The starting design is a nanobody that sits against a DUF2283 domain-containing protein from Pseudonocardiaceae, gripping it with CDR2 and CDR3. All structures and binding changes described here are computed, and none was checked by measurement.

Target: MRIELDPKADAAYISLTGDELEPGRQTLDIPTPPDVAGSVVMDWKDGKLVGLEVLGASELLPPDFLARATNPGER

Starting design: QVQLVESGGGLVQAGGSLRLSCAVSGRTVSSLAMGWFRQAPGKEREFVAGIIADSDSTYVADSAKGRFTISRDNAKNSVYLQMDSLKPEDTALYYCAAGQFSMRAYLTRPEYYDYWGQGTQVTVSS

Here is the predicted structure of the unmutated complex.
Amino acid sequence: MRIELDPKADAAYISLTGDELEPGRQTLDIPTPPDVAGSVVMDWKDGKLVGLEVLGASELLPPDFLARATNPGER
Amino acid sequence: QVQLVESGGGLVQAGGSLRLSCAVSGRTVSSLAMGWFRQAPGKEREFVAGIIADSDSTYVADSAKGRFTISRDNAKNSVYLQMDSLKPEDTALYYCAAGQFSMRAYLTRPEYYDYWGQGTQVTVSS
């Protein structure tokens, strides 16, 4: 499991499979609680959950979790 | 080099429909994140609809949900914006844009798009 944070976009990606996003993915928004200023998106491929993308990561994710993330490079 | 050419804009009555086209050259359209943006006079450029690279999933801004549909035609290397139930507030210059990214977070942010068309005007009269 890899955790990447892009601080410019304030977006985190939690990869369950590997480093690269593969073609043929479907993305689905997860409903968030009221008053949450961000989004969580599931990434699916071939019937498997392959990743989670968190928009507004600094607001939605615990600071201790974010501190463990790496930069994604130019993904 | 990637080039984007929009077409299909014009004058239409409120409640009418238009289909915008964006012909892509230089790269396979499915390998690009594709977005439609619009800008009305005195307003900031805003996201309308998009598709991230290597995905079939589409996204539409809340102001256009249920009315606008984005699609990709790989055989013609093009993207389309079908606009139905048009309102005067949809009047704007519509831009096609392309970027090299696969994250949903980048889709609504103009700064992540490397290539832009010249725009096509859509005018909706009451």
């Amino acid at each position: 499991m890899r955790i990447e944070l892009d601080p410019k976009a304030d977006a985190a990606y939690i990869s369950l499979t590997g480093d690269e996003l593969e073609p043929g993915r479907q993305t689905l928004d997860i409903p968030t609680p009221p008053d949450v200023a961000g989004s969580v998106v599931m990434d699916w491929k071939d019937g498997k959950l392959v990743g989670l993308e968190v928009l507004g990561a600094s607001e939605l994710l615990p600071p201790d979790f974010l501190a463990r993330a790496t930069n994604p490079g130019e993904r | 080099q990637v080039q984007l050419v929009e077409s299909g804009g014009g004058l239409v009555q409120a409640g009418g429909s238009l289909r915008l086209s964006c012909a892509v050259s230089g790269r396979t359209v499915s390998s690009l994140a594709m977005g439609w943006f619009r800008q009305a006079p005195g307003k900031e450029r805003e996201f309308v609809a998009g598709i991230i690279a290597d995905s079939d999933s589409t996204y539409v801004a809340d102001s256009a949900k249920g009315r606008f549909t984005i699609s990709r035609d790989n055989a013609k290397n093009s993207v389309y914006l079908q606009m139905d139930s048009l309102k005067p507030e949809d009047t704007a210059l519509y831009y096609c844009a392309a970027g090299q990214f696969s994250m949903r977070a980048y889709l609504t942010r103009p700064e992540y798009y490397d290539y832009w068309g010249q725009g096509t005007q859509v005018t909706v009269s009451s």

Residues are numbered sequentially along each chain, without an antibody scheme. In CDR2, Ala53, Asp54, Ser55, Ser57 and Tyr59 meet the target's Pro23 to Thr27 stretch. In CDR3, Arg104 and Ala105 hydrogen-bond through their backbones to target Glu53, while Tyr106 and Arg109 reach target Asp6, Lys8 and Ala9. Each step mutates the working design, the best binder so far, and is compared with it.

## Step 1

Problem: Characterise the effect of A53R/A105P/Y112F on binding.

Solution: Predicted binding suffers greatly, and no reliable pose emerges. Ala53 and Ala105 had made backbone hydrogen bonds to target Arg25 and Glu53 respectively, while Tyr112 only grazed the target. Proline lacks a backbone NH, making it a suspect, but the three mutations cannot be separated.

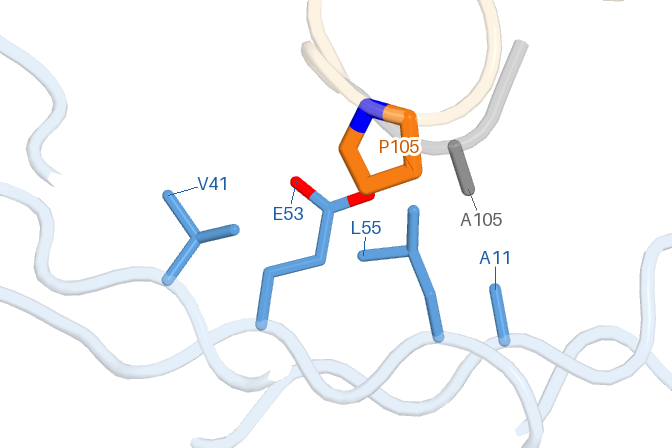
A105P is overlaid on the earlier pose near target Glu53 and Leu55, with the old side chain gray, the new one orange and target residues blue. Dashes in these pictures mark polar contacts in a single prediction; the text follows the consensus of the predictions, so the two can differ.

## Step 2

Problem: Which direction does affinity move with S55N/Y59A/R104H?

Solution: Downward, in the prediction, and the pose is uncertain. Ser55 had bonded to target Arg25, Tyr59 to Thr27, and Arg104 to Glu53. Alanine removes Tyr59's hydroxyl and histidine shortens Arg104's reach, so either could contribute.

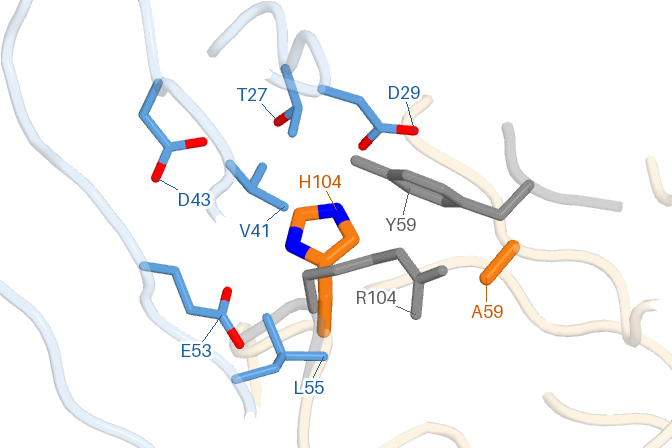
R104H and Y59A appear with target Thr27, Asp29, Glu53 and Leu55.

## Step 3

Problem: If we make Y106R, do we lose affinity?

Solution: No, we are predicted to gain it. Tyr106 hydrogen-bonded to target Asp6 and packed against Asp6 and Ala9. Arginine forms a salt bridge with Asp6 and bonds to the backbone of target Gly73 and Arg75, apparently tying the acid to the target's tail. Binder Ser102 also gains a backbone bond to Arg75, and CDR2 adds bonds to target Arg25 and Thr27. Y106R is carried forward.

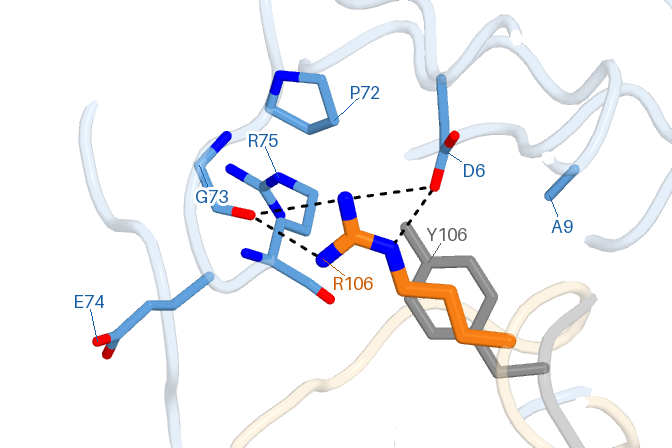
Y106R is shown with target Asp6, Gly73 and Arg75.

## Step 4

Problem: Does S102L leave binding unchanged?

Solution: No, modelled binding goes down. Leucine packs against target Leu21, but this CDR3 position loses its backbone bond to target Arg75. Binder Met103 also leaves Arg75, and Ser57 loses its bond to target Thr27. The hydrophobic contact seems too little compensation.

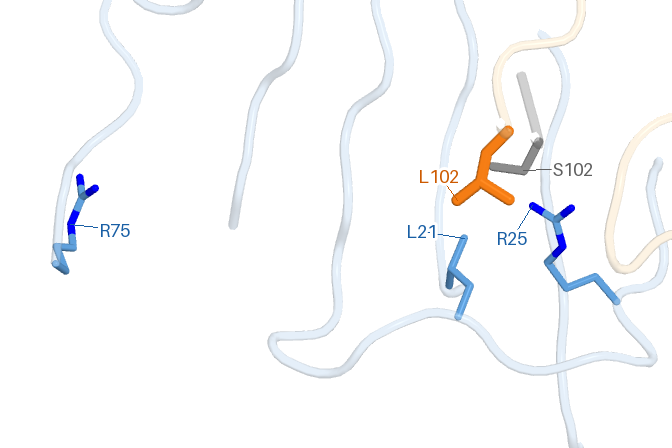
S102L is shown with target Leu21, Arg25 and Arg75.

## Step 5

Problem: Is F101L/R106K/R109L an improvement over the working design?

Solution: No, it is a large predicted setback, with no dependable pose. Phe101 hardly met the target, but Arg106 linked Asp6 to the tail and Arg109 bonded to the backbone of target Lys8. Lysine offers fewer hydrogen-bond donors and leucine's side chain none, which may matter, though no mutation is isolated.

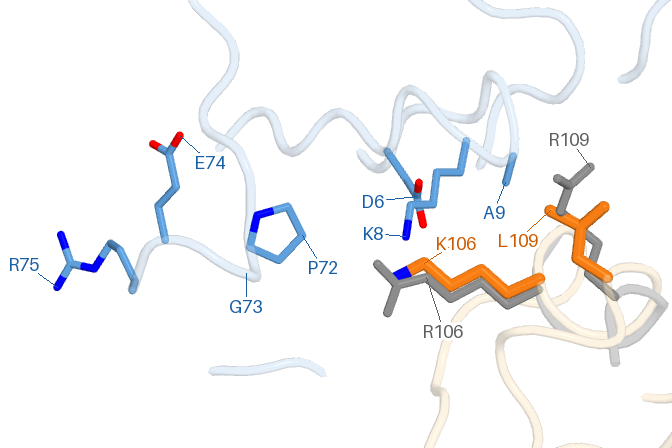
R106K and R109L appear with target Asp6, Lys8, Ala9 and Arg75.

## Step 6

Problem: Characterise the effect of S102K on binding.

Solution: Predicted binding improves. Lysine keeps serine's backbone bond to target Arg75, packs against target Leu21 and hydrogen-bonds to its backbone. Unlike leucine, its flexible chain and polar tip seem able to reach Leu21 without sacrificing the tail. Binder Tyr59 gains a bond to target Asp29, and Arg106 one to the backbone of Glu74. S102K is kept.

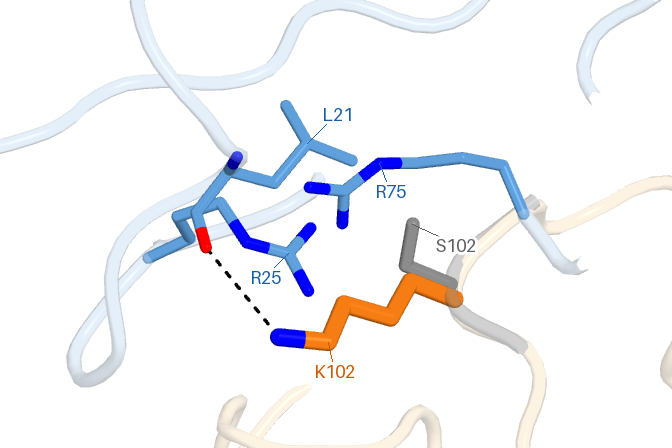
S102K is shown with target Leu21, Arg25 and Arg75.

## Step 7

Problem: Which way does affinity move with D56V/Y59R/A105S?

Solution: Sharply downward by computation, with the pose unresolved. Asp56 only brushed target Arg25, Tyr59 bonded to Asp29, and Ala105 lay against Leu55. Serine may fit that nonpolar contact poorly, but the other mutations could equally be responsible.

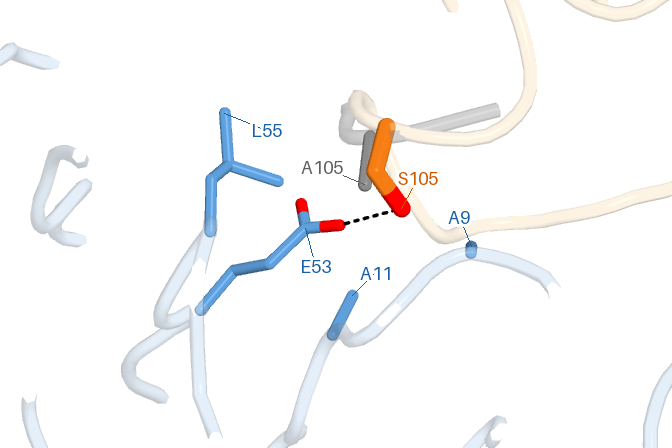
A105S is shown with target Ala9, Ala11, Glu53 and Leu55.

## Step 8

Problem: If we make D54E/F101E/A105K, do we lose affinity?

Solution: Yes, predicted affinity falls steeply, and the binder cannot be placed with confidence. Asp54 had packed against target Pro23 and bonded backbone to backbone with Gly24 and Arg25, while Phe101 was peripheral. Lysine may crowd Ala105's site beside target Leu55, although its share is unknown.

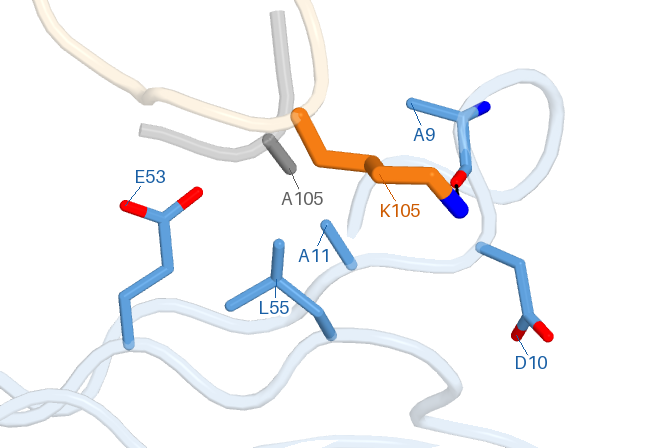
A105K is shown with target Asp10, Ala11, Glu53 and Leu55.

## Step 9

Problem: Does D54Q/R104F/A105D leave binding unchanged?

Solution: No, computed binding drops heavily, leaving no trustworthy pose. The mutations affect Asp54's contact with the target's Pro23 loop and both backbone anchors to target Glu53. Trading a positive charge for a negative one beside that glutamate could be repulsive.

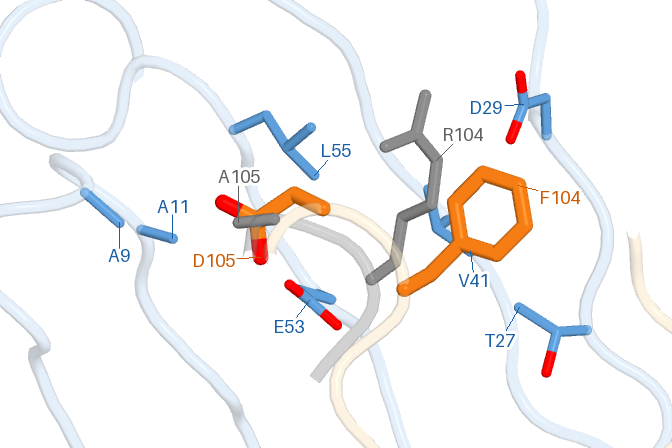
A105D and R104F are overlaid on the earlier pose near target Val41, Glu53 and Leu55.

## Step 10

Problem: Is Y112R an improvement over the working design?

Solution: No, it is predicted to be far worse, and no clear pose is found. In the working design, Tyr112 of CDR3 hydrogen-bonds to target Asp6. That acid already pairs with binder Arg106, and target Lys8 is nearby, so another positive charge may be unwelcome.

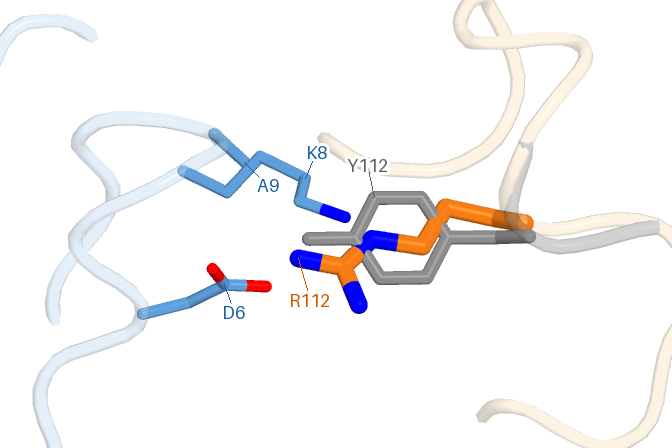
Y112R is overlaid on the earlier pose near target Asp6, Lys8 and Ala9.

## Step 11

Problem: Characterise the effect of S57V/M103F/A105S on binding.

Solution: Modelled binding suffers badly, without a settled pose. Ser57 had bonded to the backbone of target Thr27, and Met103 had packed against Ala11, Glu53, Pro72 and Arg75. A105S recurs from step 7, which casts suspicion on it but clears neither companion.

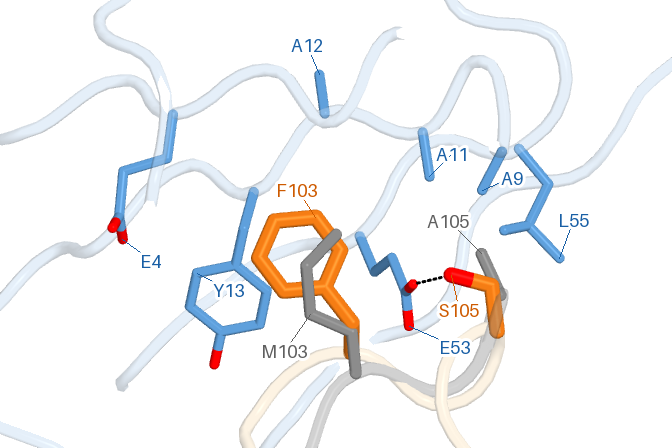
M103F and A105S appear with target Ala11, Tyr13, Glu53 and Leu55.

## Step 12

Problem: Which direction does affinity move with Q100L?

Solution: Far downward, according to the prediction. Gln100 in CDR3 just skimmed target Glu74, and leucine makes no lasting contact. The contacts do not explain so large a loss.

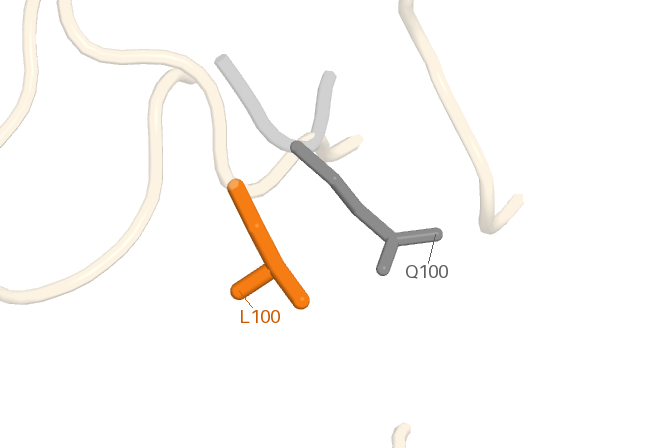
Q100L is shown with no target residue close enough to draw.

## Step 13

Problem: If we make S55L, do we lose affinity?

Solution: Yes, expected affinity falls greatly. Ser55 bonded to the backbone of target Arg25, whereas leucine merely grazes Gln26. The pose shifts, and although CDR3 finds new contacts, binder Ile52, Ala53 and Ser57 lose contacts with target Arg25 or Thr27. The small hydroxyl side chain probably helps hold CDR2 in register.

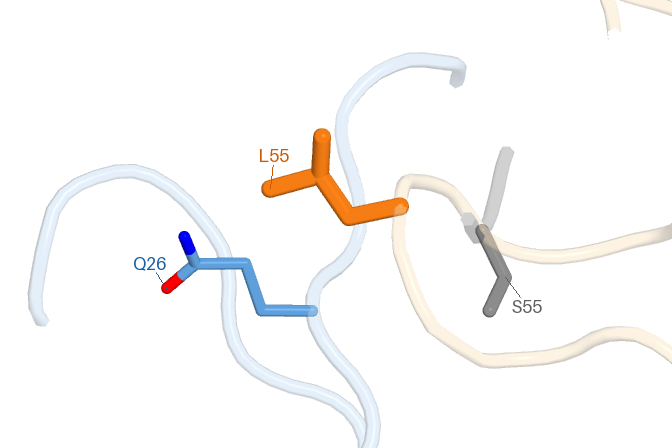
S55L is shown near target Gln26, with the old binder laid onto the new pose.

## Step 14

Problem: Does A105Q leave binding unchanged?

Solution: No, predicted binding plunges, and the pose becomes unreliable. Ala105 bonded through its backbone to target Glu53 and packed against Leu55. This lone mutation suggests there is little room for more than a methyl group, consistent with every earlier variant at this position.

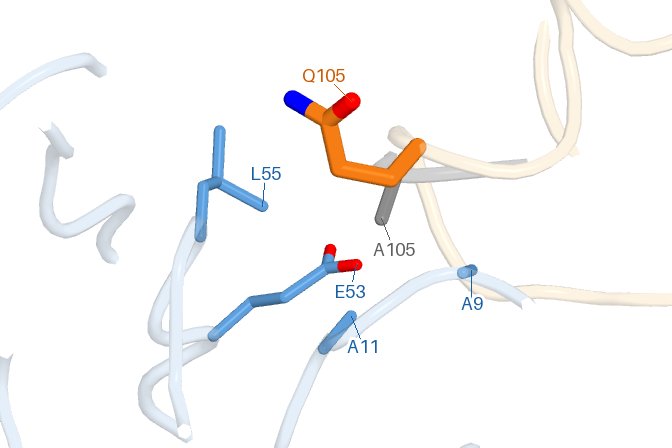
A105Q is shown with target Ala9, Ala11, Glu53 and Leu55.

## Step 15

Problem: Is R109Y an improvement over the working design?

Solution: No, it is predicted to bind less well. Tyrosine retains arginine's bond to the backbone of target Lys8 and its packing on Lys8 and Ala9, but the pose shifts. CDR2 loses contacts with target Gly24, Arg25 and Thr27, and binder Arg104 approaches the like-charged Arg25. The cost seems to arise away from the mutation.

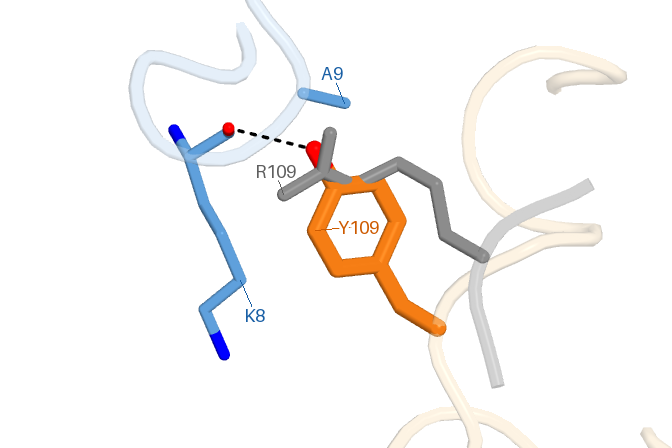
R109Y is shown with target Lys8 and Ala9.

## Step 16

Problem: Characterise the effect of S57Y/Q100L/M103W on binding.

Solution: Computed binding improves. Tryptophan keeps Met103's contacts and spreads onto target Glu4, Leu5, Asp6, Ala12 and Tyr13. Tyr57 gives up serine's bond to target Thr27 but packs on Thr27 and Asp29, bonding to Asp29 as binder Tyr59 lets go. Leu100 has no steady contact and was harmful alone, so the aromatic residues plausibly supply the gain, though neither is isolated. All three mutations are carried forward.

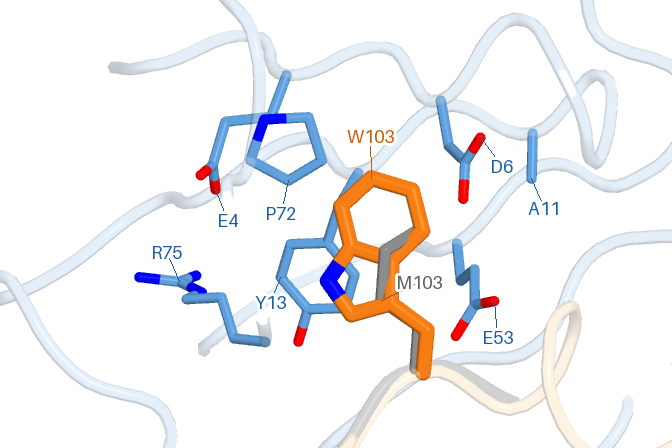
M103W is shown with target Glu4, Asp6, Ala11, Tyr13, Glu53, Pro72 and Arg75.

## Step 17

Problem: Which way does affinity move with R104K?

Solution: Steeply downward in the model. Arg104 packed against target Val41 and Leu55. Lysine keeps the backbone bond to Glu53 and adds salt bridges to target Asp43 and Glu53, but leaves Leu55 and leans on Thr27. Binder Ile52 loses Thr27 and Tyr57 loses Asp29, so the new charge pairs apparently come at CDR2's expense.

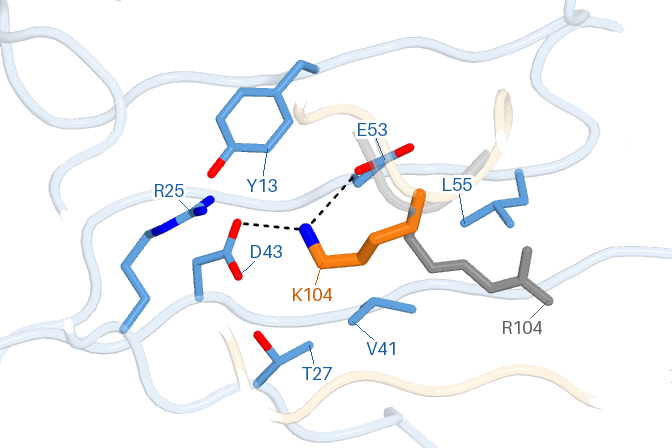
R104K is shown with target Thr27, Val41, Asp43, Glu53 and Leu55.

## Step 18

Problem: If we make Y57N/K102L/R104K, do we lose affinity?

Solution: Yes, a large loss is predicted, with no convincing pose. Asparagine removes the ring that lay on target Thr27 and Asp29. Leu102 and Lys104 replace residues that held target Leu21 and Leu55 respectively, and each fared poorly as a single mutation, so several causes are plausible.

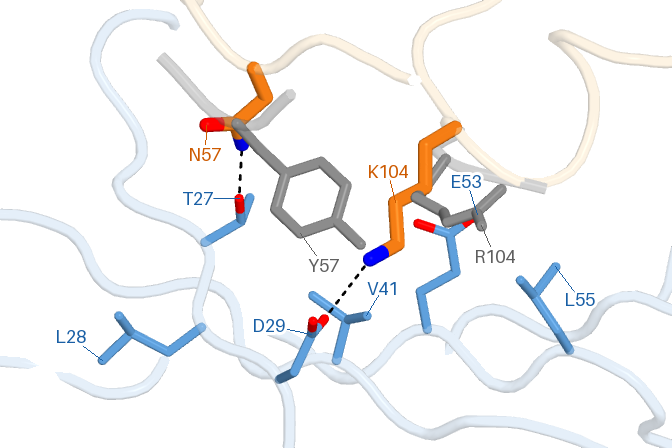
Y57N and R104K appear with target Thr27, Asp29, Val41 and Leu55.

## What the target wants

The best design overall is that of step 16, carrying S57Y/Q100L/S102K/M103W/Y106R. Its predicted binding is far better than the start's, and its modelled interface is confident.

Final design: QVQLVESGGGLVQAGGSLRLSCAVSGRTVSSLAMGWFRQAPGKEREFVAGIIADSDYTYVADSAKGRFTISRDNAKNSVYLQMDSLKPEDTALYYCAAGLFKWRARLTRPEYYDYWGQGTQVTVSS

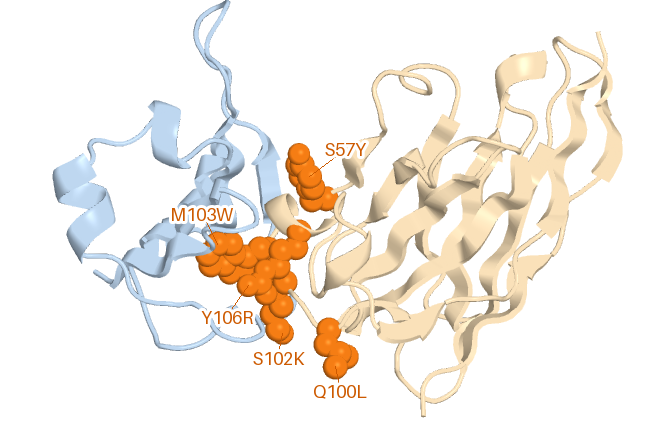
The final complex shows the target in pale blue, the binder in pale orange and the mutated side chains as orange spheres.

In CDR3, the predictions favor Arg106 linking target Asp6 to the Gly73 to Arg75 tail, and Lys102 reaching target Leu21 while keeping its backbone on Arg75. They favor Arg104 and a small Ala105 against target Glu53 and Leu55, with Arg109 at target Lys8 and Tyr112 at Asp6. In CDR2, they favor a small, polar Ser55 and intact backbone bonds to target Gly24 and Arg25. Large aromatics, Trp103 over the target's Ala11 to Tyr13 strand and Tyr57 over Thr27 and Asp29, are supported only in combination, and Leu100 may simply be a passenger.

The predictions disfavor enlarging Ala105, leucine at binder positions 55 or 102, lysine at 104, tyrosine at 109 and arginine at 112. Above all, they warn against gaining a local contact, even a salt bridge, that loosens CDR2 from the target's Pro23 to Asp29 stretch.